# Mutations at the interface between a nanobody and a cupin domain protein from *Aminomonas paucivorans*

## The two sequences

The target is the Cupin 2 conserved barrel domain protein from *Aminomonas paucivorans*, possibly one domain of a longer chain. Cupins are named for their small β-barrel fold.

Target sequence: MEDREPVVKRLKDLRCFTAPDGSHLAEVLHPHREELPGDGAFSLSWASVPPGGATLPHLLEGRTETYWYLEGSGAMTVGESRISVEAGTAVLVPPGTVQWVENPGPGTLAFLCLVSPPWTEESDRRA

The binder is a nanobody of 123 residues, numbered sequentially along the chain rather than by an antibody scheme.

Starting binder sequence: QVQLVETGGGLVQAGGSLRLSCAASGSTSSLRTMGWFRQAPGKEREFVATILLDLGQTYYADSVKGRFTISRDNGKNMVYLQMHSLKPEDTAIYYCAARPPGGYTGLDGFQYWGQGTQVTVSS

The predicted pose of the binder on its target:
């Protein structure tokens, strides 16, 4: 009986794409895009905002999005709240809440996004 | 429309100090971030410092940390760059810039620019 192998992802091996706002995105784990062990309860992506950049305001219908900041510092807007963020910061964004991230400094601002239920194009609405 | 006007540039000896001011006018209530960039002859424009107008957080290029301080006076729609321990390498045209909210990349996200003020640091 073969032991199950872990699923291992390395950022350097992932396909990255540039969103219209210039942020860089990579899907790390998505149960609808690949066969993954477990219950398929979430998707995980990596994102970065280049120096001086910002994401476009958007919301996810029916999904909770949790950010974990990995590198840099900046500001995040969640509904009416404006929050300072830096590496080691977690921000949970409730479903249907407008959100966007700003990188006012000279370095890269990078973070993980965990979305539960898994992210879909249909759930992602420009605000 | 937003207009930005820089003042305070000039000639100073190495080791000296200058304070730059940027006055913003027009539809300024939507601005979230303002900052300073500089361009030396023959070089690309580079980031110097930015400030979040609402949160007050500041960001600096490594080359100016500990020597330059950005600050704001929101009641006067003013942003300042206090420069100390100036070096000949700081010689450049200094531009004030401002960003409205929303997603833009790099320097393109700073939609509003002043005409610049010359800073010259002699050895």
């Amino acid at each position: 009986m073969e032991d199950r192998e872990p699923v291992v992802k390395r950022l350097k091996d992932l396909r990255c794409f540039t969103a219209p706002d210039g942020s860089h995105l990579a899907e790390v784990l998505h149960p609808h895009r690949e066969e993954l062990p477990g219950d398929g309860a979430f998707s995980l992506s990596w994102a970065s905002v280049p120096p001086g950049g910002a994401t476009l305001p958007h919301l996810l219908e029916g999904r909770t999005e949790t950010y974990w900041y990995l590198e840099g510092s900046g500001a995040m807007t969640v509904g009416e709240s404006r929050i300072s963020v830096e590496a080691g910061t977690a921000v949970l964004v409730p479903p249907g809440t407008v959100q966007w991230v700003e990188n006012p400094g000279p370095g890269t601002l990078a973070f993980l996004c965990l979305v539960s239920p898994p992210w879909t194009e249909e759930s992602d609405r420009r605000a | 429309q937003v207009q930005l006007v820089e003042t305070g540039g000039g000639l100073v000896q190495a080791g000296g100090s200058l304070r730059l001011s940027c006055a913003a006018s027009g539809s300024t209530s939507s601005l979230r971030t303002m900052g300073w960039f500089r361009q030396a002859p023959g070089k690309e424009r580079e980031f110097v410092a930015t400030i979040l107008l609402d949160l007050g957080q500041t960001y600096y290029a490594d080359s100016v940390k500990g020597r330059f301080t950005i600050s704001r006076d929101n009641g006067k729609n003013m942003v300042y760059l206090q420069m100390h321990s100036l070096k000949p390498e700081d010689t450049a045209i200094y531009y004030c810039a401002a960003r409205p909210p929303g997603g833009y990349t790099g320097l393109d996200g700073f939609q509003y620019w002043g005409q610049g003020t010359q800073v010259t640091v002699s050895s």

The structures and the outcomes here are all computed, none measured, so every effect on binding is to be read as a prediction.

## The site

The modelled site on the target combines strand residues (Gly22, Ser73 to Ala75, Arg82 to Ser84, Trp100, Glu102) with loops rich in proline and glycine (Pro20–Asp21, Pro50 to Pro57, Asn103 to Pro106). It therefore offers one positive charge at Arg82, one negative charge at Glu102, an exposed tryptophan and several small or nonpolar loop surfaces.

In the starting design, binder CDR2 lies across Arg82, Ser84 and Pro104. Asp54 forms a salt bridge with target Arg82, Leu55 packs against the same arginine, and Leu52 rests on target Pro104. In CDR3, binder Arg99 pairs with target Glu102, Pro101 meets Trp100, and Tyr104 shares a backbone-to-backbone hydrogen bond with Ala54. This design is the first current lead.

## Trial 1: Asp54→Ser + Gly103→Tyr

Asp54→Ser in CDR2 and Gly103→Tyr in CDR3 enter together, and the pair scores far below the current lead, which stays unchanged. Before the mutations, binder Asp54 holds target Arg82 by charge, while Gly103 only grazes Ala54, Thr55 and Leu56. Afterwards the model finds no reliable placement for the binder. Serine has no charge to offer Arg82, and tyrosine adds bulk where glycine had almost none; either could be responsible, and the trial cannot separate them.

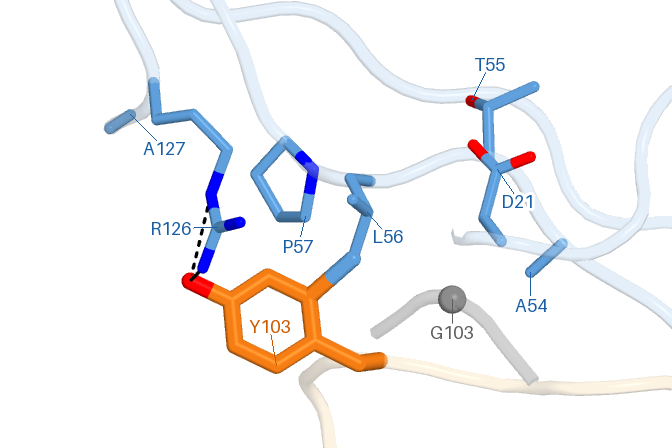
Close-up of Gly103→Tyr near target residues Asp21, Ala54, Thr55, Leu56, Pro57, Arg126 and Ala127, with the old side chain gray, the new one orange and the target blue. Dashes in these pictures mark polar contacts in a single prediction; the discussion ignores those that don't recur across predictions.

## Trial 2: Leu55→Ile

Leu55→Ile, in CDR2, is predicted to be severely damaging, and the current lead is kept. Leucine packs against target Arg82; with isoleucine, the modelled complex loses its defined arrangement. The two side chains are equally nonpolar and equal in size, differing only in where they branch. The result suggests that shape matters here as well as greasiness, though the contacts alone do not explain so large a drop.

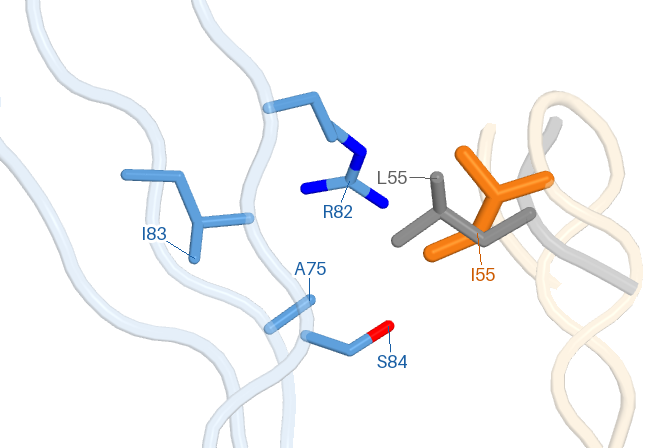
Close-up of Leu55→Ile near target residues Ala75, Arg82, Ile83 and Ser84.

## Trial 3: Leu55→Gln

With Leu55→Gln at the same CDR2 position, computed binding goes down sharply, and the mutation is not carried forward. Glutamine is about as long as leucine but ends in a polar amide. The packing on target Arg82 cannot be confirmed in the variant, because its pose is uncertain. A likely reason is that a polar end is a poor replacement for leucine's nonpolar surface.

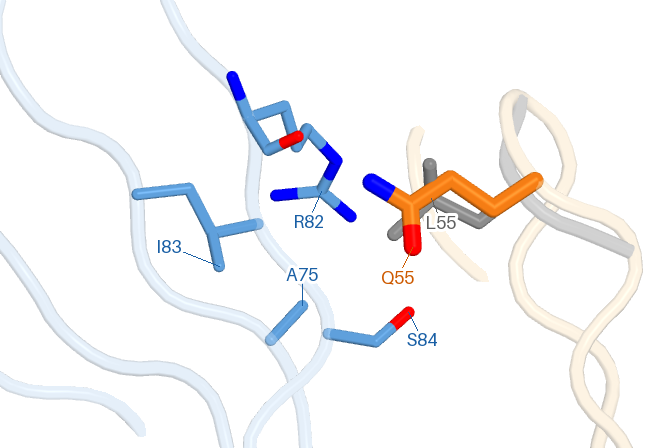
Close-up of Leu55→Gln, laid onto the earlier design's pose, near target residues Ala75, Arg82, Ile83 and Ser84.

## Trial 4: Leu55→Tyr + Gly102→Ser

Leu55→Tyr in CDR2 is combined with Gly102→Ser in CDR3, and together they are expected to hurt binding badly. The current lead remains the starting design. Leu55 begins packed on target Arg82, and Gly102 makes only marginal contact with Ala54, Thr55, Pro57 and Trp100. No dependable interface is modelled afterwards. Tyrosine is much larger than leucine and may not fit the same space, but the serine changes too, so the blame cannot be assigned.

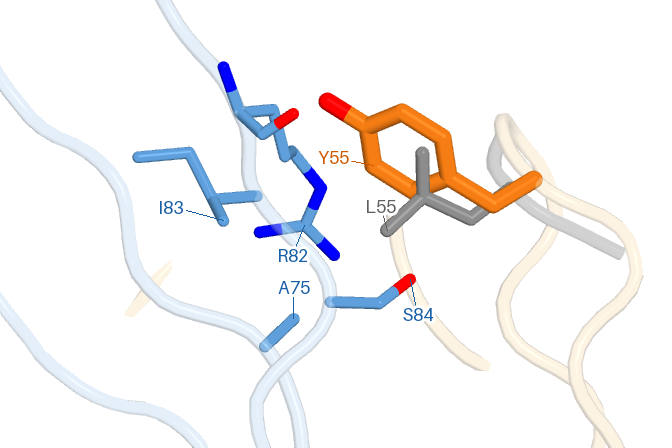
Close-up of Leu55→Tyr, laid onto the earlier design's pose, near target residues Ala75, Arg82, Ile83 and Ser84.

## Trial 5: Gln57→Asp

Gln57→Asp, in CDR2, is predicted to be advantageous by a plain margin and becomes part of the current lead. Both the old and the new side chain hydrogen-bond to target Ser84, so the listed contacts do not account for the gain. One possibility is that aspartate's negative charge suits a surface that includes the positive Arg82, although no direct contact between the two is modelled.

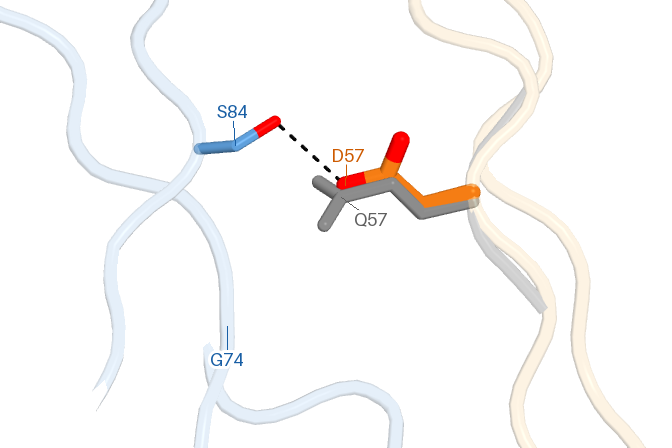
Close-up of Gln57→Asp near target residues Gly74 and Ser84.

## Trial 6: Asp57→Thr

Asp57→Thr scores below the current lead, clearly though not drastically, and Asp57 stays. Threonine also keeps the hydrogen bond to target Ser84. That bond is therefore common to glutamine, aspartate and threonine and cannot be what ranks them. Only aspartate is charged, which fits the tentative charge explanation without proving it.

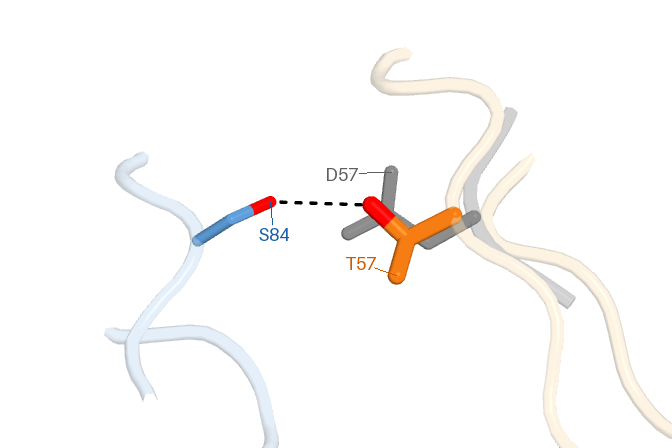
Close-up of Asp57→Thr near target residue Ser84.

## Trial 7: Leu55→Gln

Leu55→Gln returns, now alongside Asp57, and is again predicted to destabilize the complex strongly. The current lead keeps Leu55. As before, leucine's packing on target Arg82 gives way to an interface the model cannot settle. The aspartate at position 57 does not rescue the polar replacement, which is consistent with a need for a nonpolar side chain at 55.

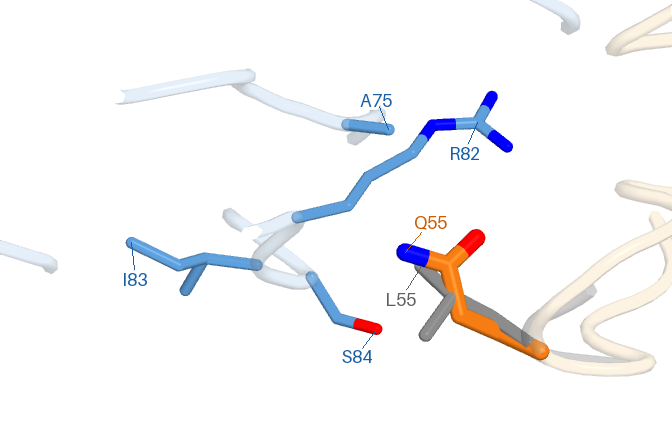
Close-up of Leu55→Gln, laid onto the earlier design's pose, near target residues Ala75, Arg82, Ile83 and Ser84.

## Trial 8: Leu52→Arg

Leu52→Arg, in CDR2, is expected to hurt greatly and is left out of the current lead. Leu52 packs on target Pro104, one nonpolar surface against another. Arginine is longer and positively charged, and the binder's position becomes unclear in the model. Placing that charge against a proline, on a surface that already contains Arg82, is a plausible cause.

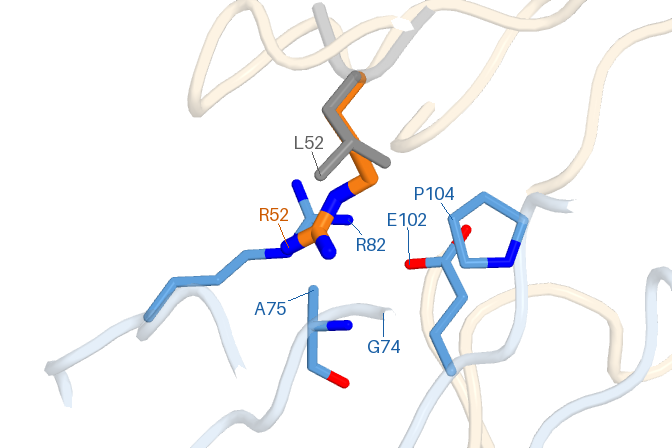
Close-up of Leu52→Arg, laid onto the earlier design's pose, near target residues Gly74, Ala75, Arg82, Glu102 and Pro104.

## Trial 9: Leu107→Phe

Leu107→Phe, in CDR3, is predicted to stabilize the complex by a large margin, and it joins Asp57 in the current lead. Leu107 has no lasting contact with the target. Phenylalanine packs across Pro51, Gly52, Pro104, Gly105 and Pro106, bridging two target loops. Binder Tyr59 also gains packing on Gly74, while Phe47 gives up Gly105. The broad, flat aromatic ring probably suits this proline and glycine surface, where leucine did not reach.

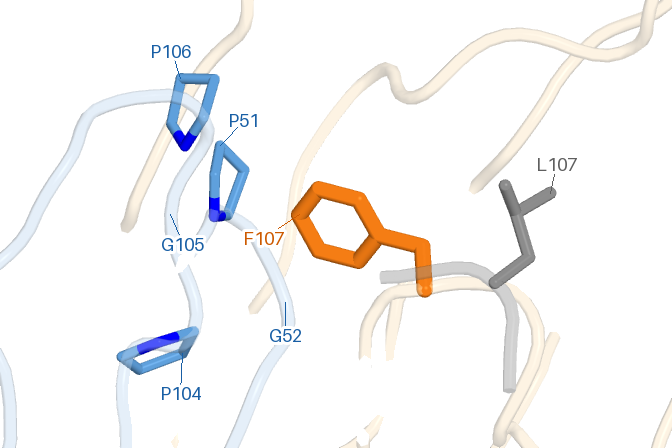
Close-up of Leu107→Phe near target residues Pro51, Gly52, Pro104, Gly105 and Pro106.

## Trial 10: Leu52→Asp

Leu52→Asp scores far below the current lead and is dropped. Here the model does show an interface, and the aspartate even forms a salt bridge with target Arg82. In exchange, Leu52's packing on Pro104 disappears. So do binder Thr33's hydrogen bond to Glu102, Tyr104's backbone pairing with Ala54 and Thr105's packing on Asp21; Phe47 regains Gly105. The new salt bridge apparently does not repay these losses. As with arginine, a charged side chain replaces a nonpolar one beside Pro104.

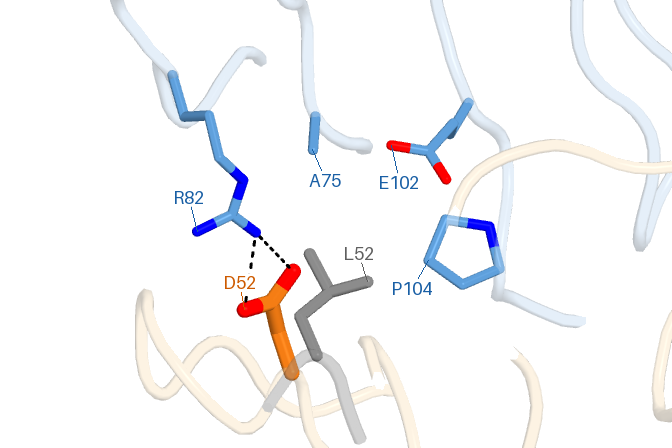
Close-up of Leu52→Asp near target residues Ala75, Arg82, Glu102 and Pro104.

## Trial 11: Tyr59→Arg

Tyr59→Arg, in CDR2, is predicted to be highly damaging, and the current lead retains the tyrosine. Tyr59 packs on target Ser73, Gly74, Pro104 and Gly105. With arginine, no trustworthy arrangement emerges. The loss of an aromatic ring from this small-residue and proline surface, together with an added positive charge, may explain the fall.

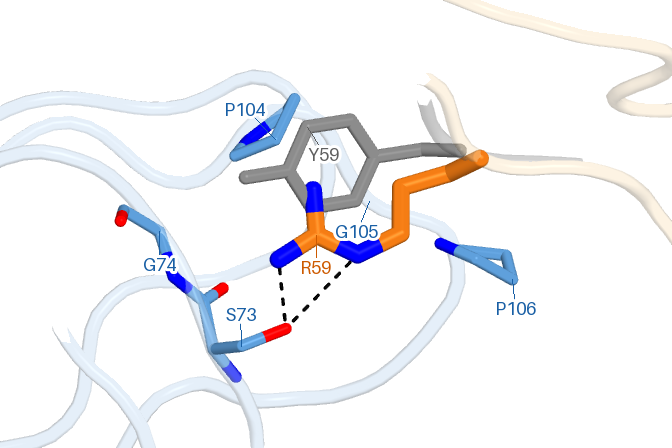
Close-up of Tyr59→Arg near target residues Ser73, Gly74, Pro104, Gly105 and Pro106.

## Trial 12: Tyr104→Ile

For Tyr104→Ile, in CDR3, computed binding goes down by a large margin, and the current lead is unchanged. Tyr104 packs on target Gly53 and Ala54 and pairs with Ala54 through the backbone; isoleucine keeps neither contact. Elsewhere, binder Thr33 loses Glu102, Pro101 loses Trp100 and Phe107 loses Pro104, while Thr105 gains a hydrogen bond to the backbone of Asp21. The damage thus extends well beyond one side chain, and the lost backbone pairing is a likely contributor.

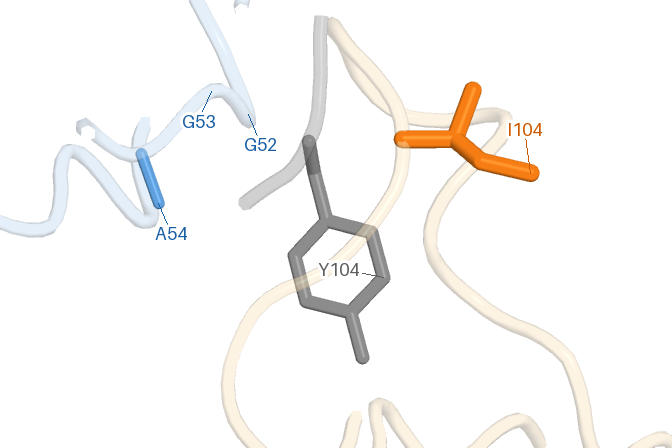
Close-up of Tyr104→Ile near target residues Gly52, Gly53 and Ala54.

## Trial 13: Gly102→Pro

Gly102→Pro, in CDR3, is expected to hurt to a moderate degree, so Gly102 stays in the current lead. Proline gains packing on target Pro57 and Trp100, where glycine made only slight contact, and binder Phe47 regains Gly105. Yet Phe107 loses Pro104, Gly105 and Pro106, most of its contact surface. Proline is rigid, and it may shift the loop enough to cost more than it adds.

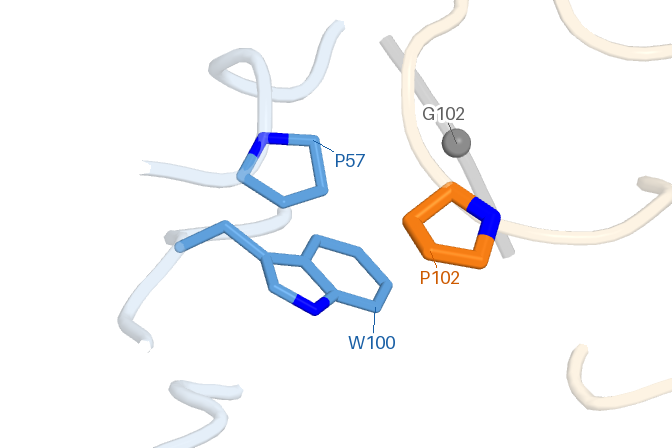
Close-up of Gly102→Pro near target residues Pro57 and Trp100.

## Trial 14: Tyr104→Gly

Tyr104→Gly is predicted to be tolerated: it scores about level with the current lead, which is not replaced. Glycine gives up the packing on target Gly53 and Ala54 but keeps the backbone pairing with Ala54. Binder Arg32 and Thr33 gain hydrogen bonds to Arg82, the first through its backbone, and Leu55 gains Ile83. Against that, Tyr59 loses Gly74, and Phe107 loses Pro104 and Gly105. Set beside isoleucine, this suggests that the backbone pairing matters more than the tyrosine ring.

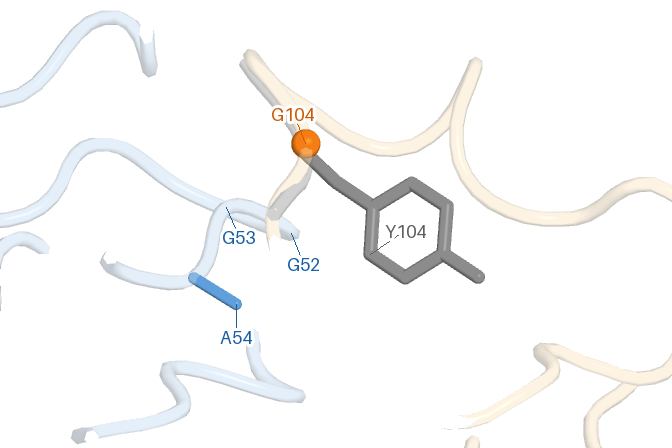
Close-up of Tyr104→Gly near target residues Gly52, Gly53 and Ala54.

## Trial 15: Arg32→Ile + Gly109→Asp

Arg32→Ile in CDR1 and Gly109→Asp in CDR3 are made together, and the pair scores plainly above the current lead, replacing it. Arg32 only skims target Arg82, whereas isoleucine packs on both Arg82 and Trp100. Removing a positive charge beside Arg82 and adding nonpolar surface near Trp100 is a reasonable explanation. Residue 109 has no steady target contact before or after, but its share in the gain remains untested. Binder Gly102 also gains a backbone hydrogen bond to Trp100, while Tyr59 loses Gly74 and Thr105 loses Gly22.

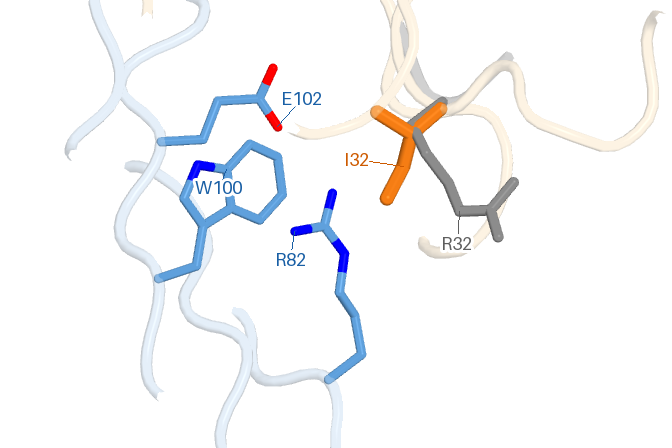
Close-up of Arg32→Ile near target residues Arg82, Trp100 and Glu102.

## The best design

The best design overall is the one that emerges from trial 15. It carries Arg32→Ile, Gln57→Asp, Leu107→Phe and Gly109→Asp, and is predicted to bind far better than the starting nanobody, with a confidently modelled interface.

Final binder sequence: QVQLVETGGGLVQAGGSLRLSCAASGSTSSLITMGWFRQAPGKEREFVATILLDLGDTYYADSVKGRFTISRDNGKNMVYLQMHSLKPEDTAIYYCAARPPGGYTGFDDFQYWGQGTQVTVSS

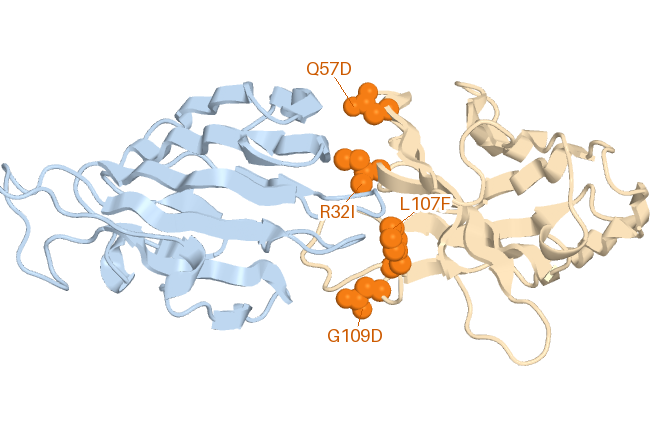
The whole final complex, with the target pale blue, the binder pale orange and the side chains that differ from the start shown as orange spheres.

## What this target wants from a binder

The predictions favor nonpolar and aromatic side chains against the target's proline and glycine loops. The clearest case is position 107, where phenylalanine spans Pro51 to Gly52 and Pro104 to Pro106. Leucine at 52 and tyrosine at 59 support the same area, and the charged replacements tried there are all predicted to be very costly, even when one gains a salt bridge.

Around target Arg82, the predictions favor leucine at 55; isoleucine and glutamine both fail there, and tyrosine fails in company with another mutation. Aspartate is preferred at 57 over glutamine and threonine, for reasons the shared Ser84 bond does not reveal. Asp54 supplies a salt bridge to Arg82 that looks worth keeping, though its only replacement was tested alongside a second change. Isoleucine at 32 looks favorable next to Arg82 and Trp100, with the same reservation about its partner at 109.

In CDR3, the predictions favor preserving the backbone pairing between position 104 and target Ala54: glycine keeps it and is tolerated, while isoleucine loses it and is not. Glycine is preferred to proline at 102. Binder Arg99, paired with target Glu102, and Pro101, against Trp100, persist in the final model but were never varied, so their importance is inferred from contacts alone. The main things to avoid are charge against Pro104, substitutions for Leu55, and changes that pull Phe107 away from its loops.